Side-chain swaps in a minibinder against a TOBE domain-containing protein

The target is a TOBE domain-containing protein from an unclassified Mesorhizobium.

Target sequence: PAMNMLRGEIAIDGGSPSFRGSGGISLPLAAVPSTGSGEQVVLGIRPEHLQLSQDEGIPVTVVVVEPTGSEVQLIGRTAGGDEIVANFRERHSFTPGETVRLTAEPGLIHLFHGETGQRFELRARQ

Starting binder sequence: SPEDDVETFNKMLKLVVEMGMAAESFMDMIIEFFDEDSLLAKVAKEAKEKGMGKIEFLKLMRKELKKSKEDNSEYIKGINKTIKILEANQ

Predicted structure:
Amino acid sequence: PAMNMLRGEIAIDGGSPSFRGSGGISLPLAAVPSTGSGEQVVLGIRPEHLQLSQDEGIPVTVVVVEPTGSEVQLIGRTAGGDEIVANFRERHSFTPGETVRLTAEPGLIHLFHGETGQRFELRARQ
Amino acid sequence: SPEDDVETFNKMLKLVVEMGMAAESFMDMIIEFFDEDSLLAKVAKEAKEKGMGKIEFLKLMRKELKKSKEDNSEYIKGINKTIKILEANQ
Repeated sequence: PAMNMLRGEIAIDGGSPSFRGSGGISLPLAAVPSTGSGEQVVLGIRPEHLQLSQDEGIPVTVVVVEPTGSEVQLIGRTAGGDEIVANFRERHSFTPGETVRLTAEPGLIHLFHGETGQRFELRARQ
Repeated sequence: SPEDDVETFNKMLKLVVEMGMAAESFMDMIIEFFDEDSLLAKVAKEAKEKGMGKIEFLKLMRKELKKSKEDNSEYIKGINKTIKILEANQ
């Protein structure tokens, strides 16, 4: 399956790292080195690892909803113009044009360095 | 799907050009996204082990895609365009 890829930068706020992307995107991350603050990165997240959230995560405007057996695929667009695909194991009722919020466990998020070639290690909370 | 895979690869190529992404990051994205036994992932792993630069890697990928019996013309189009851009910027 395709991986969602978003451009952005690392922000560290009070010791808590986050990914900041265009269109107001903010996602919590696993621990990263403090030298990573402000660094340009590509965030990767698989559609099956995105979760609906009430108050946090990526705001996504629903474009298409496609049932796939007992699952549902949501195709949406961020305010920054990026396409986001999410796959949910249960049927969810979505209306095209509504905004939902999508988040992911920090340990399931992939980060790729823009310039140095180093891949950040992402770790689940210990 | 094969169409989704080509689209994803083309998005990766665009990121490489636009961000000046390092070769190893590009190879790591391919290894992470595509199936372990896919041609794309196998070539990316070889290139990473050998410490290849971006242009050398893309030329290797193009070579391997041309050997395949599958129609990889869309991959090759994207690779050719990207190599031209990268060579022009040297």

All structures and outcomes here are computed rather than measured, with the effect of each swap inferred from a prediction of the interface.

The first candidate carries D28N, in the binder's second helix. The modelled interface is essentially unchanged. Aspartate and asparagine both rest against target F112, which suggests that this contact does not need the negative charge. The starting design remains the current lead.

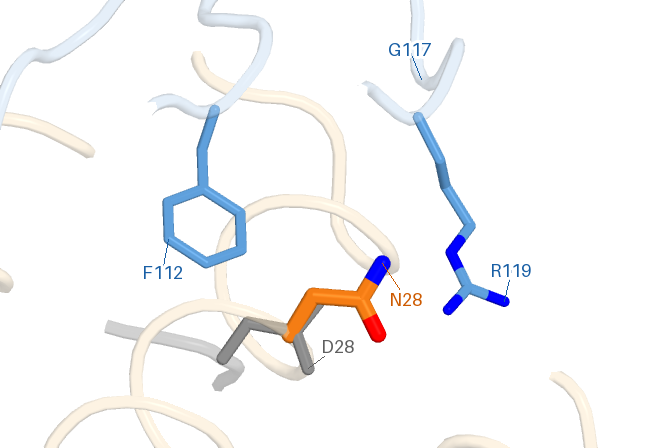
D28N beside target F112, G117 and R119, with the old side chain in gray, the new one in orange and target residues in blue. Dashes in these pictures mark polar contacts in a single prediction; the description keeps to bonds found in a majority of the models.

M21H+A22T, in the loop between the binder's first two helices, is predicted to be very harmful. In the current lead, M21 lies against target V42 and shares a backbone hydrogen bond with target G114, while A22 only grazes the target loop from G114 to G117. The candidate cannot be placed reliably on the target, so there are no new contacts to interpret. Losing a flexible, nonpolar methionine is one possible cause, but the two swaps cannot be separated. Neither is kept.

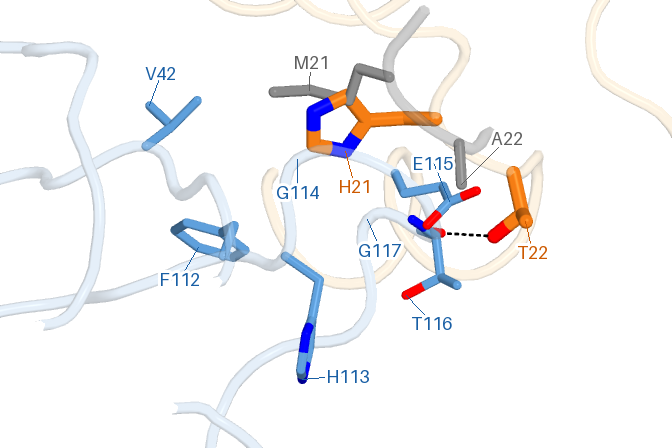
M21H+A22T with target V42 and the stretch from F112 to G117.

With E18D, in the first helix, the modelled interface holds level. Binder E18 forms a salt bridge with target R7, whereas the shorter aspartate hardly reaches the arginine. The bridge itself seems dispensable, at least while a negative charge stays nearby. The current lead keeps its glutamate.

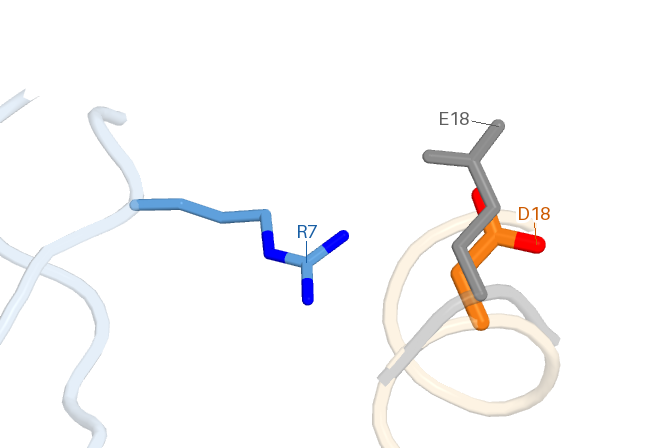
E18D next to target R7.

E7K reverses a charge in the first helix, and the modelled interface improves. Binder E7 sits close to target E83, an unfavorable pairing of two acids, and lysine replaces it with a salt bridge. Nearby, binder D4 comes to rest on target P1, and binder T8 hydrogen bonds to that proline's backbone. Turning repulsion into attraction is the likely source of the gain. This candidate becomes the current lead.

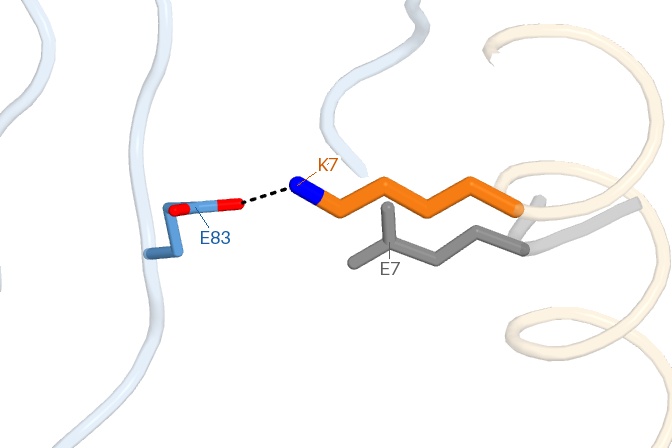
E7K and target E83.

M12I, also in the first helix, is predicted to be harmless but brings no gain. Isoleucine contacts target M5 just as methionine does, so either nonpolar shape appears to serve. Elsewhere, binder F33 picks up target M5, while binder D4 leaves target A2 and the hydrogen bonds from binder T8 to target P1 and binder E32 to target H110 disappear. The swap is not carried forward.

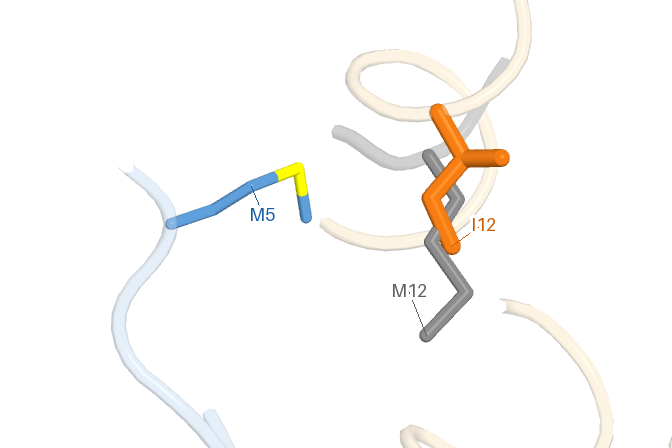
M12I alongside target M5.

The candidate with M21H+A22Y is a poorer predicted binder than the current lead. Histidine gives up the methionine's contact with target V42 and finds no stable partner. Tyrosine lies against target G114 and E115 and hydrogen bonds to the E115 backbone, in place of the backbone bond that A22 makes with G114 in the current lead. Binder M19 also trades target R7 for G114. The tyrosine's new contacts may be too little to offset the lost nonpolar contact, though neither swap is tested alone. Both are dropped.

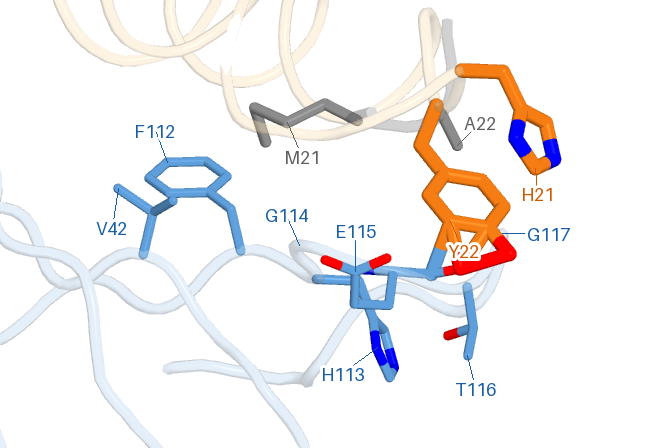
M21H+A22Y with target V42 and residues F112 through G117.

E18K+E32L removes an acid from each of the first two helices, and the modelled interface deteriorates. At binder position 18, the salt bridge with target R7 gives way to a like-charged lysine that only brushes the arginine. Leucine at position 32 still lies against target H110 and F112, and its backbone hydrogen bonds to target R46, but it cannot make the glutamate's hydrogen bond to H110. Either lost polar interaction could account for the decline. The current lead stands.

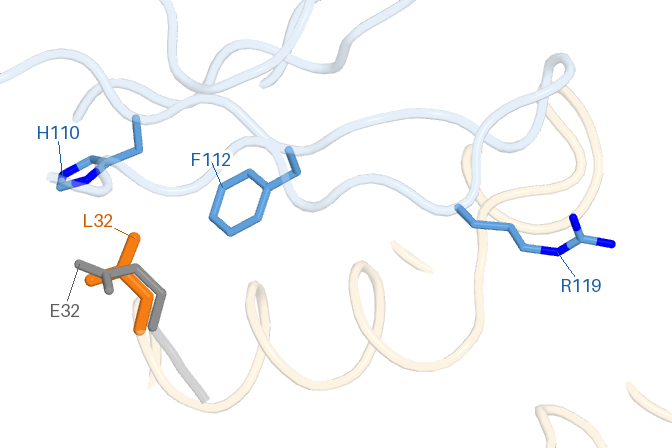
E32L among target H110, F112 and R119.

S25G+F33H, both in the second helix, gives a much poorer predicted binder. In the current lead, S25 hydrogen bonds to the backbone of target H113, and F33 nestles among target M3, G44, H110 and F112. The candidate has no dependable binding geometry. Glycine removes the hydroxyl and tends to loosen helices, while histidine brings a smaller, more polar ring to a largely nonpolar patch. Either could be responsible, and the pair is discarded.

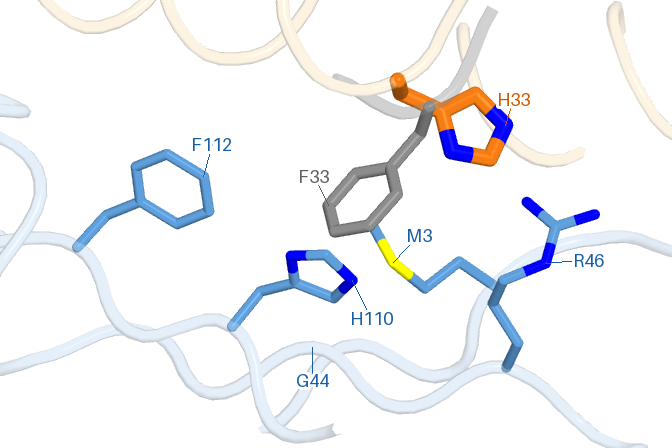
F33H with target M3, G44, R46, H110 and F112.

L15Y+D28N is predicted to be helpful. In the first helix, tyrosine covers the same target residues as leucine, M5, R7 and V42, with a broader, flatter side chain. In the second, N28 stays on target F112 and adds a hydrogen bond to the backbone of target G117. Binder K11 gains a salt bridge with target D82, and binder F33 a backbone hydrogen bond with target A2. Binder D4 lets go of target P1 and A2, and binder T8 now touches P1 without a hydrogen bond. Since D28N alone makes no difference in the starting design, tyrosine is the likelier contributor, but a joint effect remains possible. Both swaps join E7K in the current lead.

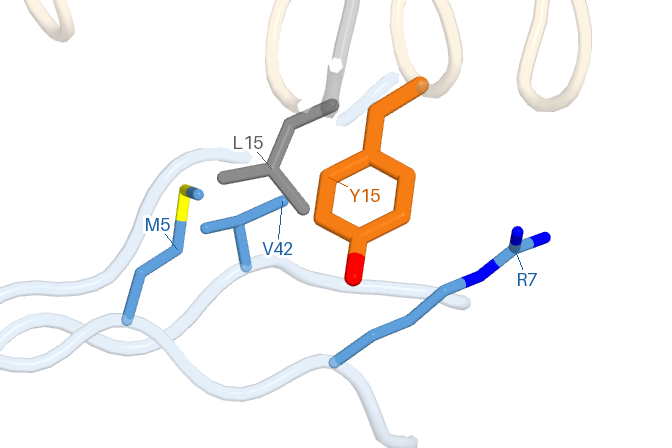
L15Y against target M5, R7 and V42.

With M21T+E32W, the modelled interface deteriorates sharply. In the current lead, M21 contacts target V42 and G114, while E32 lies along target F112 and R119 and forms a salt bridge with the arginine. The prediction settles on no trustworthy arrangement for the candidate. On chemical grounds, threonine may be too short to stand in for methionine, and tryptophan adds bulk while removing the charge that pairs with R119. Neither swap is retained.

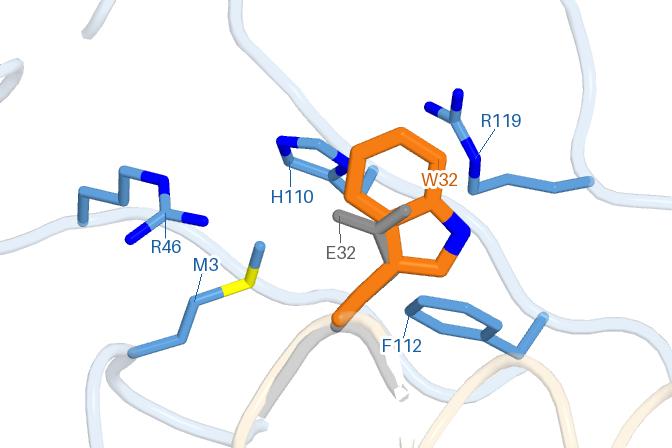
E32W, laid onto the earlier design's pose, with target M3, R46, H110, F112 and R119.

E24L+M29W, in the second helix, is predicted to be strongly harmful. Before the swaps, binder E24 touches target G117 and binder M29 fits against target V42 and F112. Afterwards, the binder's placement is too uncertain to assign contacts. A rigid indole may not fit where the pliable methionine does, although a cost from E24L cannot be excluded. The current lead is unchanged.

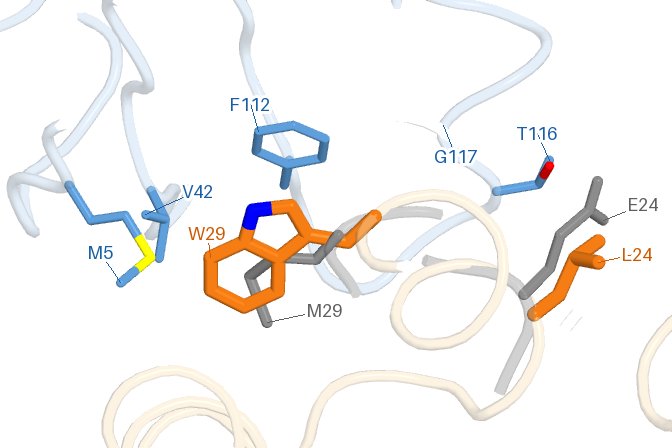
E24L+M29W with target M5, V42, F112, T116 and G117.

D5L+E32D yields a poorer predicted binder. Leucine in the first helix makes fuller contact with target P1 than D5 does. Aspartate at binder position 32 keeps target F112 but loses both the contact and the salt bridge with target R119. Because the charge there is conserved, the result hints that the glutamate's reach matters, with the caveat that D5L may contribute. The candidate is set aside.

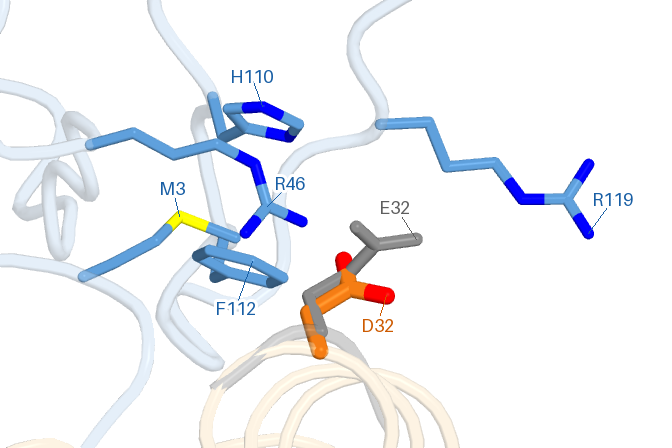
E32D near target M3, R46, H110, F112 and R119.

The next candidate carries M29F alone, and the modelled interface deteriorates badly. Phenylalanine keeps target F112 but contacts target M3 and M5 instead of V42, and the binder shifts on the target. Binder E32 gains target H110, but binder T8 leaves target P1, binder K11 loses its salt bridge with target D82, and binder F33 loses its backbone bond with target A2. The ring apparently cannot be accommodated without moving the binder, which also fits the result for the pair containing M29W. Methionine stays.

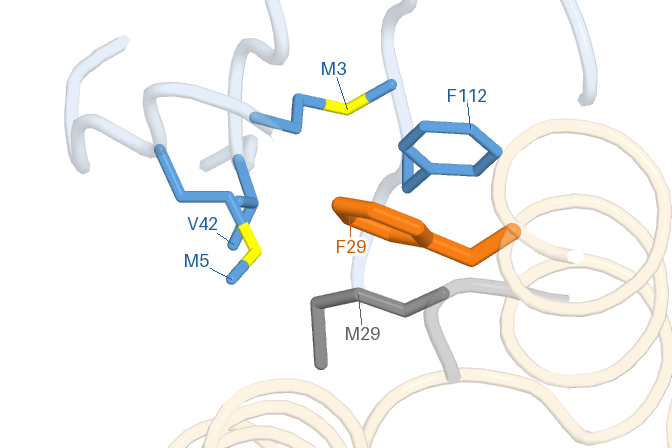
M29F among target M3, M5, V42 and F112.

T8N+A22P makes a better predicted binder. In the first helix, position 8 moves its contact from target P1 to M5. In the loop, proline has no amide hydrogen to donate, and it exchanges the alanine's backbone bond with target G114 for close contact with target E115 and T116. Binder Y15 now hydrogen bonds to the backbone of target M5, and the backbone of binder E32 to target R46. Binder M19 trades target V41 for G114, and the bond between binder F33 and target A2 is lost. A stiffer loop, a better-seated first helix or both could explain the gain. The pair is carried into the current lead.

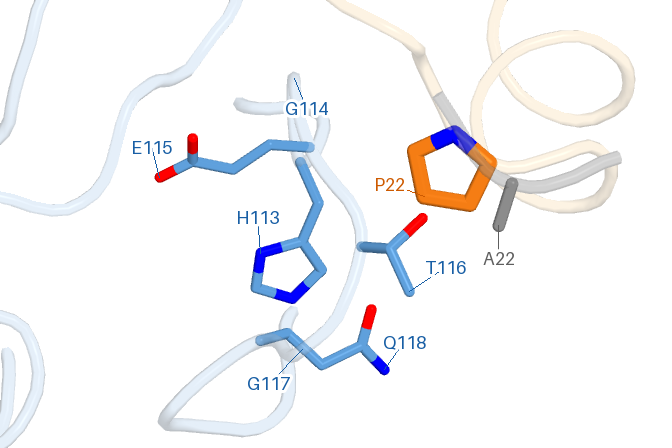
A22P beside target residues H113 through Q118.

E18V+M21F is predicted to do considerable harm. Valine scarcely reaches target R7 and cannot form the glutamate's salt bridge. Phenylalanine keeps the methionine's contacts with target V42 and G114 and extends to F112 and H113. Binder M19 regains target V41, but binder Y15 loses its hydrogen bond to target M5. Wider contact is evidently no guarantee of improvement, and the cause could be the missing charge, the bulkier ring or both. The swaps are not adopted.

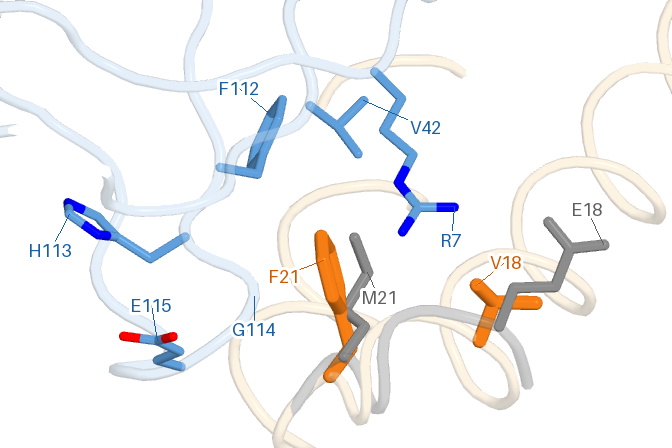
E18V+M21F with target R7, V42 and F112 through E115.

Under Y15L+M21L, the modelled interface deteriorates severely. Leucine at binder position 15 still covers target M5, R7 and V42, but the hydrogen bond to the M5 backbone is gone. Leucine at position 21 only skims target V42, H113 and G114. Binder K11 loses its own hydrogen bond to the M5 backbone and its salt bridge with target D82. New links from binder N8 to target P1 and binder P22 to target G114 do not compensate. The result is consistent with roles for both tyrosine and methionine without apportioning the loss, and the current lead keeps both.

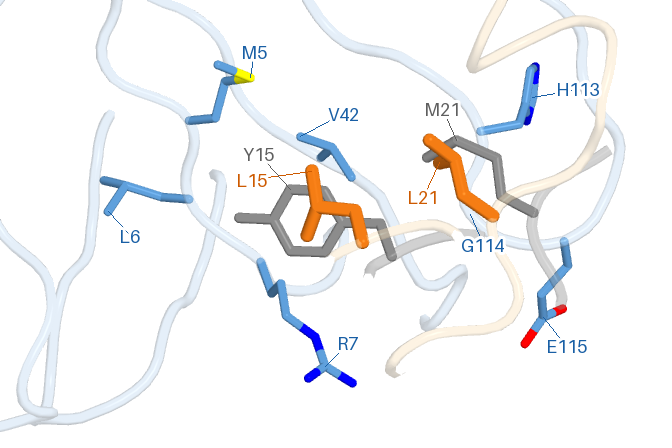
Y15L+M21L with target M5, R7, V42, H113 and G114.

E18W produces a far poorer predicted binder. Tryptophan lies against target R7 in place of the salt bridge. Binder M19 gains target V41 and binder P22 gains target G114, while binder Y15 again loses its hydrogen bond to target M5. Given that aspartate is tolerated here in the starting design, this position seems to favor a negative charge near R7, though the bulk of tryptophan may add to the damage. The swap is rejected.

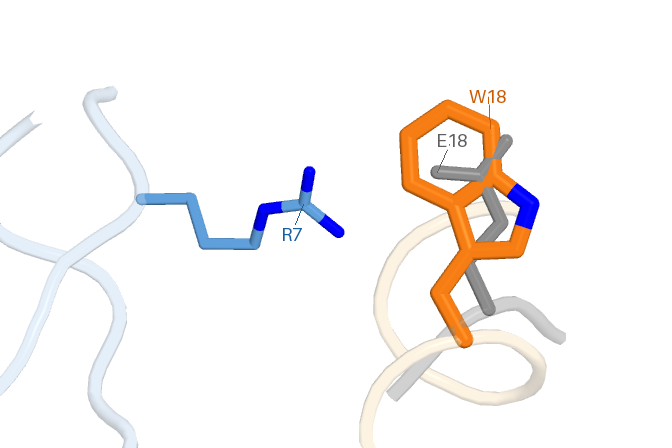
E18W next to target R7.

The best design overall carries E7K+T8N+L15Y+A22P+D28N. It is a far better predicted binder than the starting design, and its interface is modelled with confidence.

Final binder sequence: SPEDDVKNFNKMLKYVVEMGMPAESFMNMIIEFFDEDSLLAKVAKEAKEKGMGKIEFLKLMRKELKKSKEDNSEYIKGINKTIKILEANQ

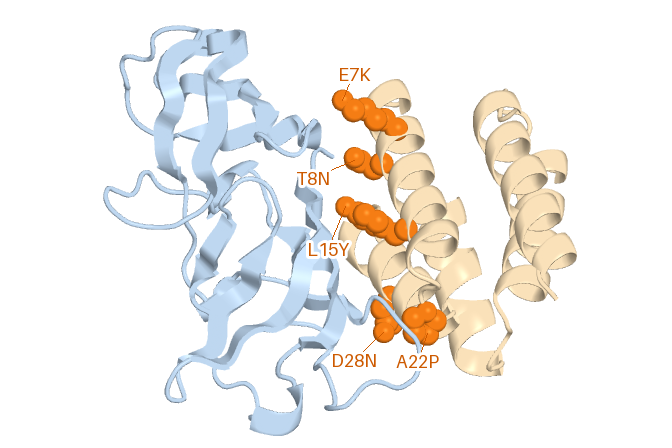
The whole final complex, with the target in pale blue, the binder in pale orange and the side chains that differ from the start as orange spheres.

The predictions favor a binder that covers the nonpolar surface formed by target M3, M5, V42 and F112 with closely fitting side chains. On the binder's first helix, this means methionine or isoleucine at 12, methionine at 19, and a tyrosine at 15 that can also hydrogen bond to the target backbone. In the loop and second helix, it means flexible methionines at 21 and 29 and phenylalanine at 33, with S25 bonding to the backbone of target H113. Asparagines at binder positions 8 and 28 and proline at 22 belong to the favored combination, although each is predicted to help only as part of a pair.

Around that surface, the predictions favor complementary charges: binder lysines at 7 and 11 facing target E83 and D82, an acid at 18 facing target R7, and a glutamate at 32, which in the final model pairs with target R46 and R125 and hydrogen bonds to target H110. The clearest things to avoid in the binder, each seen through a single swap, are an acid at 7, phenylalanine at 29 and tryptophan at 18. Paired swaps also argue, less directly, against replacing M21, shortening or neutralizing E32, and giving up S25 together with F33.